Student: The site on CspD, a bacterial cold shock-like protein, mixes exposed aromatic rings with lysines, acids and other polar groups. How does a minibinder cover greasy rings while accommodating their charged neighbours?

The target sequence is: METGTVKWFNNAKGFGFICPAGGGEDIFAHYSTIQMDGYRTLKAGQKVNFSVHQGPKGNHASLIVPLEEGAKSKKSDPISS

The starting binder is: SKYLKEKIARAMIKILIEIGAPIDQRMMILDDMIDEIYERAKKKGKMSKKDRKRKRILKRKIAKLEKKMNVVLDMIRFLMNN

The predicted pose of the binder on its target:
């Protein structure tokens, strides 16, 4: 699997493109390949893991898993004391 | 030839991806501006007449950008499938 950052993703049409971290061509991402619990959407800047398959008109992601950035501290307790 | 047509399609798709990026970015910026209007309305308990007018203008701009983005996306889909 490879790592990359979502370049842009259109929710209405259900597809977009990923910038691979290692460089190279942008990779086609269809919403049906986003396999996770919960909401199936991507946003520009989102970091993802994915598998790549070559196609005649470009590379396609076959399994897209969003990465949690900075661990799980998003819900770290607000320090009130 | 088939290979040449596929090579041209890949190049056109590459260009269309780059055209779509600033459109998407601008729509995100306009959405953020609308969110700011809603946050103001939430704090005041109502939306001002000025902010209602601004929200309408921003939504109209987003609708225009959505139309442009739909053209880009339809062209990409066509090239990928043909």
């Amino acid at each position: 699997m490879e790592t990359g950052t979502v370049k842009w993703f259109n929710n209405a049409k259900g597809f977009g493109f990923i910038c691979p971290a290692g460089g190279g061509e942008d990779i086609f991402a269809h919403y049906s390949t986003i396999q996770m619990d919960g909401y199936r959407t991507l946003k520009a800047g989102q970091k993802v893991n994915f598998s790549v398959h070559q196609g005649p008109k470009g590379n396609h992601a076959s399994l897209i898993v969003p990465l949690e950035e900075g661990a799980k501290s998003k819900k770290s307790d607000p320090i009130s004391s | 030839s088939k290979y040449l047509k596929e090579k041209i399609a890949r190049a056109m798709i590459k260009i269309l991806i780059e055209i779509g990026a600033p459109i998407d970015q601008r729509m995100m910026i306009l959405d953020d501006m609308i969110d700011e209007i809603y946050e103001r309305a939430k704090k005041k308990g109502k939306m001002s007449k000025k902010d209602r007018k601004r929200k309408r203008i921003l939504k109209r701009k987003i609708a225009k950008l959505e139309k442009k983005m739909n053209v880009v996306l339809d062209m990409i889909r066509f090239l990928m499938n043909n």

Tutor: We can follow one mutant at a time, each made from the running best and compared with it. All structures and binding outcomes here are computed predictions, not measurements.

Student: Assuming the E18Q mutant were built, would it beat the starting design at binding the target?

Tutor: Probably not; it is predicted to fall short. E18, in the binder's first helix, forms a salt bridge with target K7 while sitting near the like charge of target D26. Glutamine removes that repulsion but offers K7 only a hydrogen bond. Although binder M80 gains contacts, the salt bridge seems worth more. E18 stays.

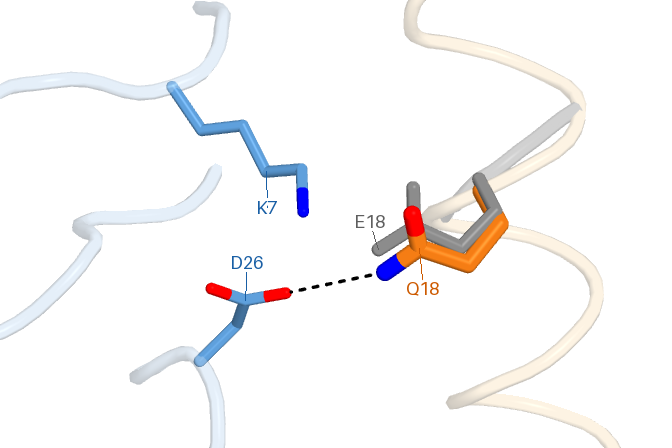
E18Q beside target K7 and D26, with the old side chain gray, the new one orange and target residues blue. Only one of the repeated predictions is pictured each time, with dashes for its possible hydrogen bonds; the text counts only contacts that most of the models share.

Student: Up, down, or flat: binding after R10Q?

Tutor: Down, in the prediction. R10, also in the first helix, pairs with target E25 and hydrogen bonds to the target's G55 backbone. Glutamine bonds to the target's P56 backbone instead and still rests against K57, while binder E6 loses touch with P56. Losing the charge pair plausibly contributes.

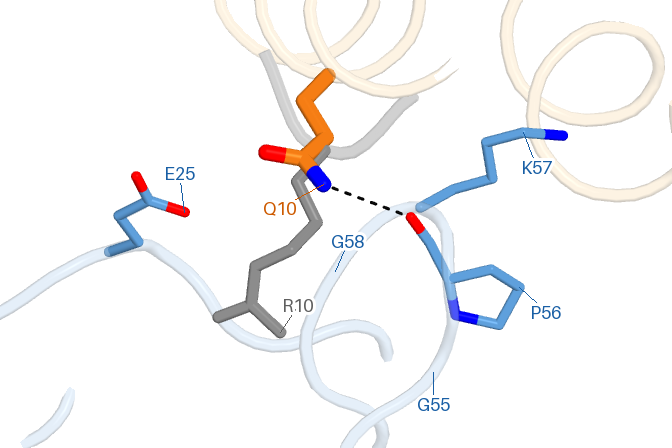
R10Q with target E25, G55, P56, K57 and G58.

Student: Pick the right word for the D31E mutant's binding: stronger or weaker?

Tutor: Stronger, as modelled. Neither acid at this first-helix position makes a lasting contact with the target, and binder N70 stops touching target K13, so the contacts don't explain the gain. D31E joins the running best.

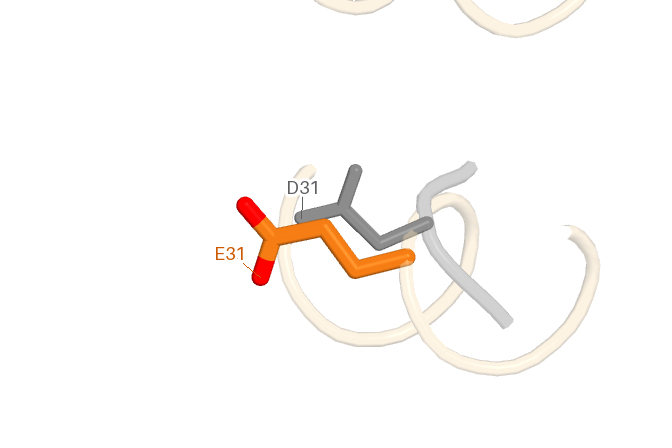
D31E, with no target residue near enough to be drawn.

Student: Could E18D give the binder a tighter hold on the target?

Tutor: No, the predicted hold stays similar. Aspartate keeps both the salt bridge to target K7 and the proximity to target D26. Taken with E18Q, this suggests that charge matters more here than length. The running best keeps E18.

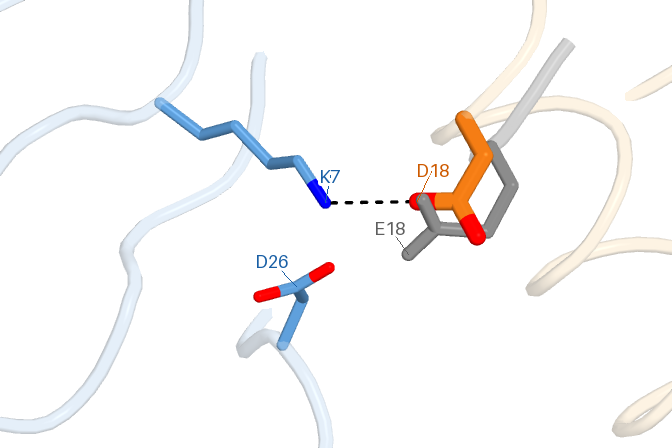
E18D with target K7 and D26.

Student: Is I17S+A21G an upgrade over the running best for binding?

Tutor: No, it's predicted to be a sideways move. In the first helix, I17 lies against target K7, W8, F17 and D26. Serine keeps the F17 contact and a backbone hydrogen bond to W8, and hydrogen bonds to K7 and D26. Position 21 only grazes the target either way. Elsewhere, binder R10, I13 and D24 gain contacts while M28 and L73 lose some. New polar bonds may offset lost packing; neither replacement is kept.

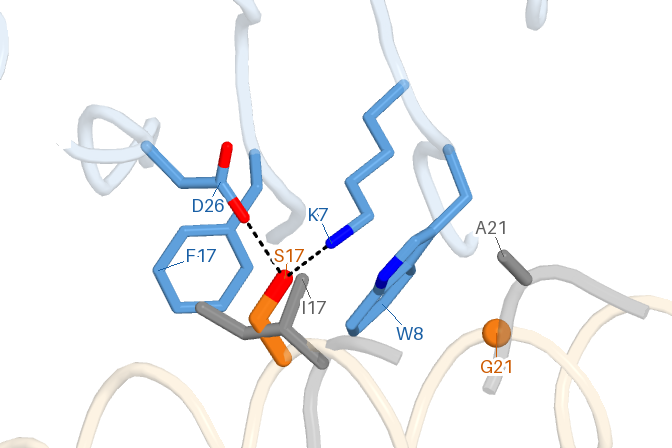
I17S+A21G with target K7, W8, F17 and D26.

Student: Tell me whether M28I+N82Y affects how the binder binds the target.

Tutor: It seems to: predicted binding weakens. M28 in the first helix reaches target A44, which the shorter, branched isoleucine hardly does. At the binder's tail, tyrosine settles against target K57, which asparagine only brushes. Lost reach might outweigh that gain, but the two effects can't be separated.

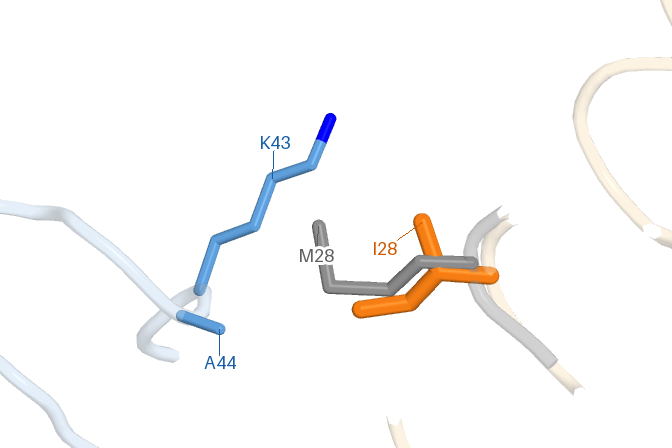
M28I with target K43 and A44.

Student: If the I13P mutant were built, would it outbind the running best?

Tutor: Probably not; it is predicted to fall far short. Binder I13 only skims target F17 and K57, yet with proline the binder has no reliable placement on the target. Proline lacks the backbone NH that a helix needs for hydrogen bonding, so it probably disrupts the first helix.

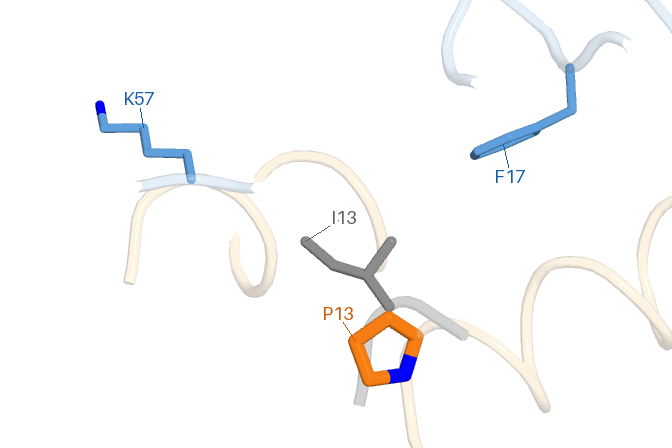
I13P with target F17 and K57.

Student: Is binding up, down, or flat after D24A?

Tutor: Far down, by the prediction. Aspartate and alanine at this first-helix position both touch target W8, and binder M80 even gains contacts with target F17 and K57. The carboxylate may help electrostatically, but the contacts don't account for so large a loss.

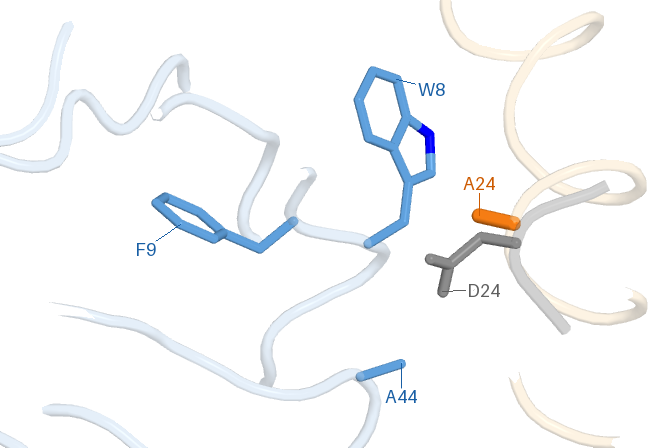
D24A with target W8, F9 and A44.

Student: Which word fits the I76Q mutant's binding: stronger or weaker?

Tutor: Much weaker, as computed. From the second helix, I76 nestles against three target rings: W8, F15 and F17. With glutamine, no dependable bound arrangement emerges. A polar amide is costly to bury without hydrogen bond partners, so it probably suits this aromatic patch poorly.

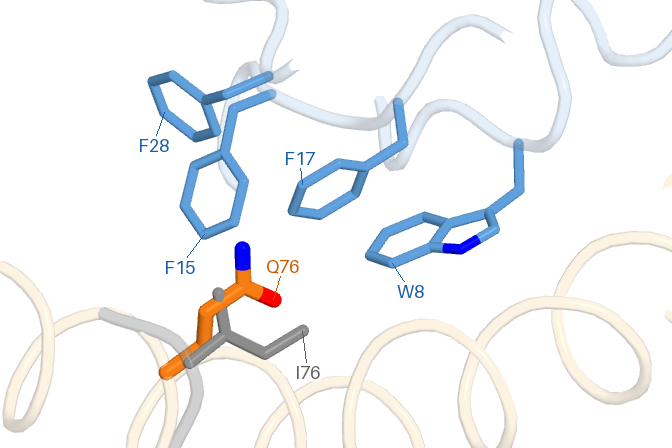
I76Q with target W8, F15, F17 and F28.

Student: Could D24M+D74W tighten the binder's hold?

Tutor: No, a looser hold is expected. M24 touches target W8 and now N10, but W74 in the second helix gives up a salt bridge to target K13 and finds no steady partner. Binder R77 also moves from near K13 onto target F15, which binder I76 leaves. The lost bridge is a plausible cost, though D24A suggests that removing D24 could hurt too.

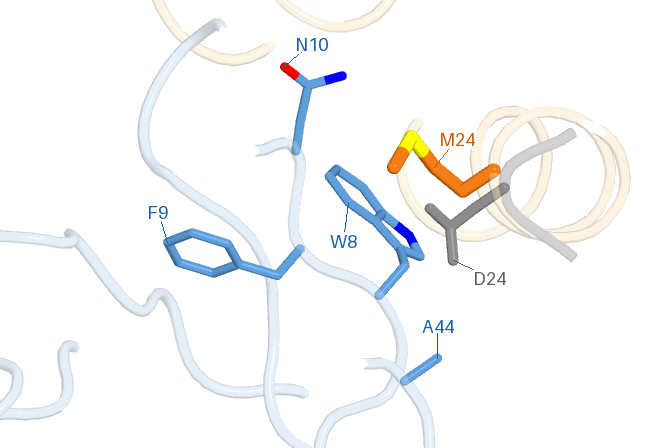
D24M with target W8, F9, N10 and A44.

Student: Is R10Y+I76T an upgrade for binding?

Tutor: No, it's a large predicted downgrade, with the binding geometry left uncertain. Tyrosine cannot supply R10's salt bridge to target E25, and threonine offers the target's rings less hydrocarbon than I76. Both positions also fare poorly with glutamine, so either replacement could contribute.

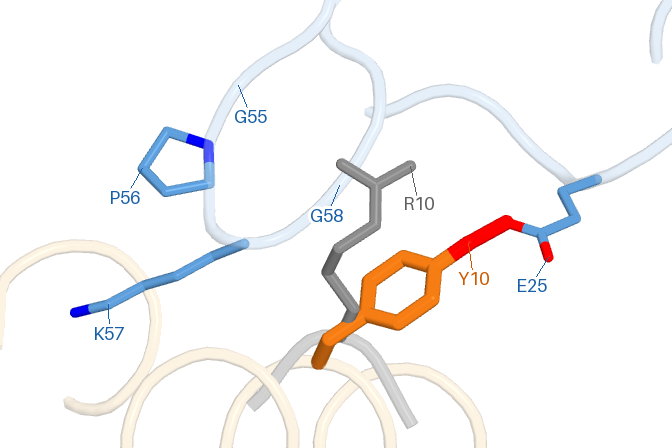
R10Y with target E25, G55, P56, K57 and G58.

Student: Tell me whether A21S+D24P affects binding.

Tutor: It seems to: modelled binding weakens greatly. S21, like alanine, merely brushes target K7 and W8, while P24 loses the W8 contact. Binder I17 loses its backbone bond to W8 and its contact with target D26, and binder M28 leaves target A44. Such scattered losses suggest that proline distorts the helix, though its effect isn't isolated.

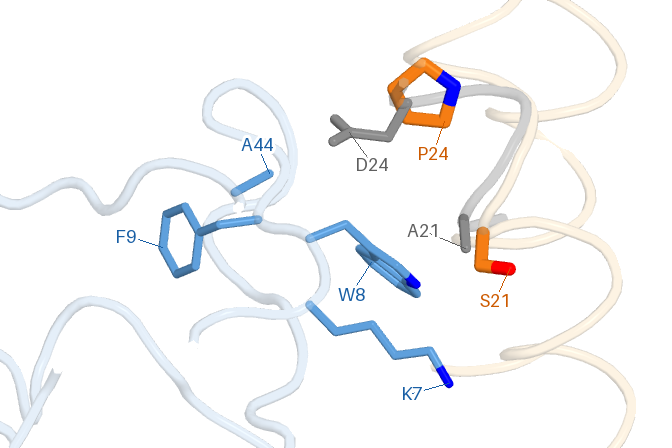
A21S+D24P with target K7, W8, F9 and A44.

Student: Assuming M69W+D74Q were built, would it beat the running best?

Tutor: Probably not; predicted binding falls far short. In the second helix, M69 leans on target W8 and D74 pairs with target K13. The mutant yields no trustworthy complex to inspect. Added bulk beside W8, the missing charge, or both could be responsible.

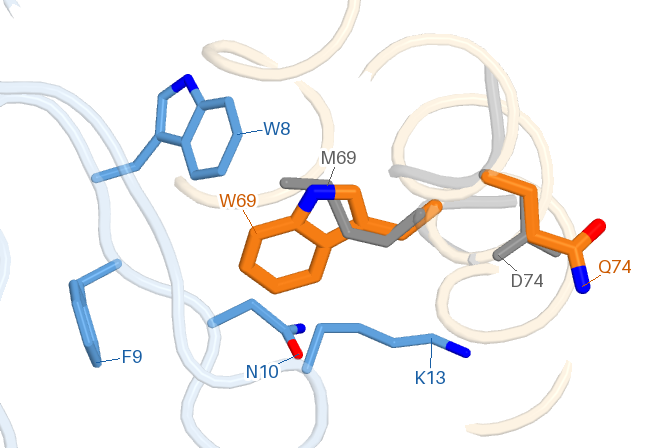
M69W+D74Q with target W8, F9, N10 and K13.

Student: Up, down, or flat: binding after I17V+R77L?

Tutor: Up, in the prediction. V17 drops the contact with target D26 but retains K7, W8 and F17, including the backbone bond. In the second helix, R77 puts a positive charge near target K13, whereas leucine lies against target F15. Binder I13 also settles onto F17. Trading repulsion for nonpolar contact is an appealing explanation, but the credit belongs to the pair, and both carry forward.

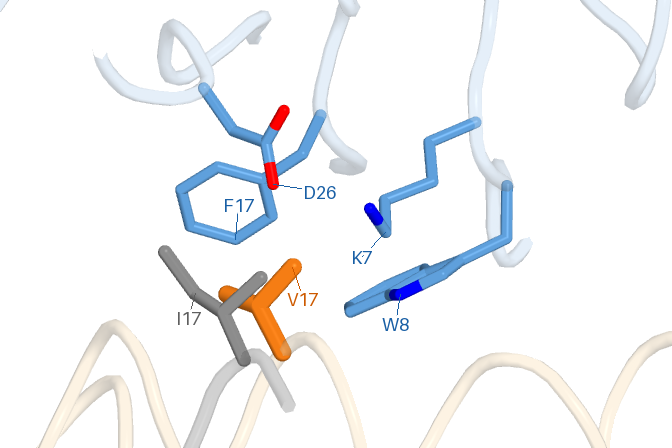
I17V with target K7, W8, F17 and D26.

Student: Pick the word for the L73S mutant's binding: stronger or weaker?

Tutor: Stronger, as predicted. L73 in the second helix touches target W8, N10, K13 and F15. Serine gives up W8, stays against K13 and F15, and hydrogen bonds to N10. Binder N70 now bonds to N10 too and touches K13. Binder M80 gains a backbone bond, while R10 and N82 lose theirs. A small hydroxyl side chain may suit N10's amide better and let N70 approach. L73S is kept.

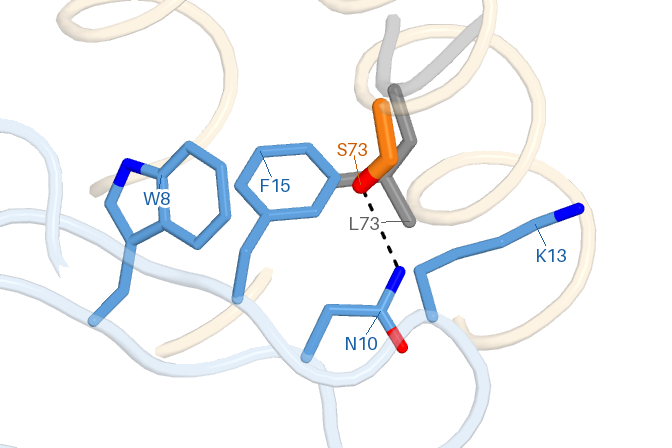
L73S with target W8, N10, K13 and F15.

Student: Could M69W+L77V give a tighter hold?

Tutor: No, the computed hold is looser. W69 spreads from target W8 onto F9 and N10, V77 still meets target F15, and binder V17 loses a contact with target D26 that it has in the running best. Tryptophan may fit awkwardly despite touching more, or valine may support the helix less well than leucine.

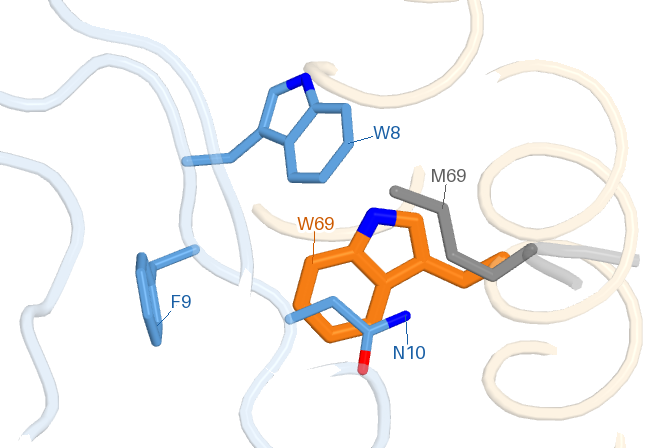
M69W with target W8, F9 and N10.

Student: Is V17T an upgrade over the running best?

Tutor: No, it's a sideways move in predicted binding. Threonine resembles valine in shape and keeps the contacts with target K7, W8 and F17 and the backbone bond, though not the D26 contact. As with serine, a hydroxyl appears tolerable here. V17 stays.

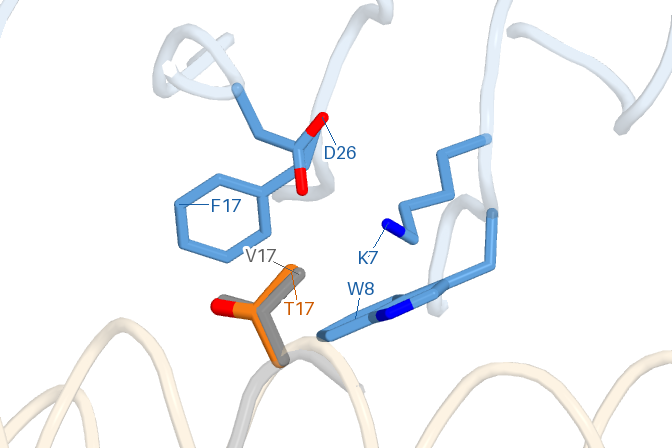
V17T with target K7, W8, F17 and D26.

Student: Which design is best overall?

Tutor: The one carrying I17V+D31E+L73S+R77L. It is predicted to bind far better than the start, with a confidently modelled interface.

Its sequence is: SKYLKEKIARAMIKILVEIGAPIDQRMMILEDMIDEIYERAKKKGKMSKKDRKRKRILKRKIAKLEKKMNVVSDMILFLMNN

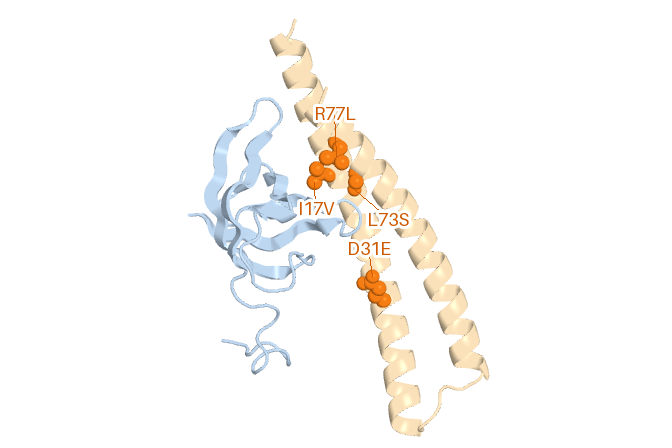
The final complex, with the target pale blue, the binder pale orange and side chains that differ from the start as orange spheres.

Student: So what does this target want from a binder?

Tutor: The predictions favor nonpolar cover for the rings on its strands. Binder I76 spans target W8, F15 and F17, supported by binder M69 on W8, L77 on F15, I13 on F17 and M80 on F28. Binder position 17 is more forgiving, keeping its backbone bond to W8 with nonpolar or hydroxyl side chains.

Around the rings, they favor polar partners: an acid at binder 18 for target K7, binder S73 and N70 for target N10, and probably binder D74 for target K13. They also favor the binder's D24 and E31, for unclear reasons, and R10, although its salt bridge is absent from the final model.

They argue against proline in the first helix, polar side chains at 76 and neutralizing position 18. Tryptophan at 69 and a positive charge near target K13 also look worth avoiding, though that evidence comes only from paired replacements.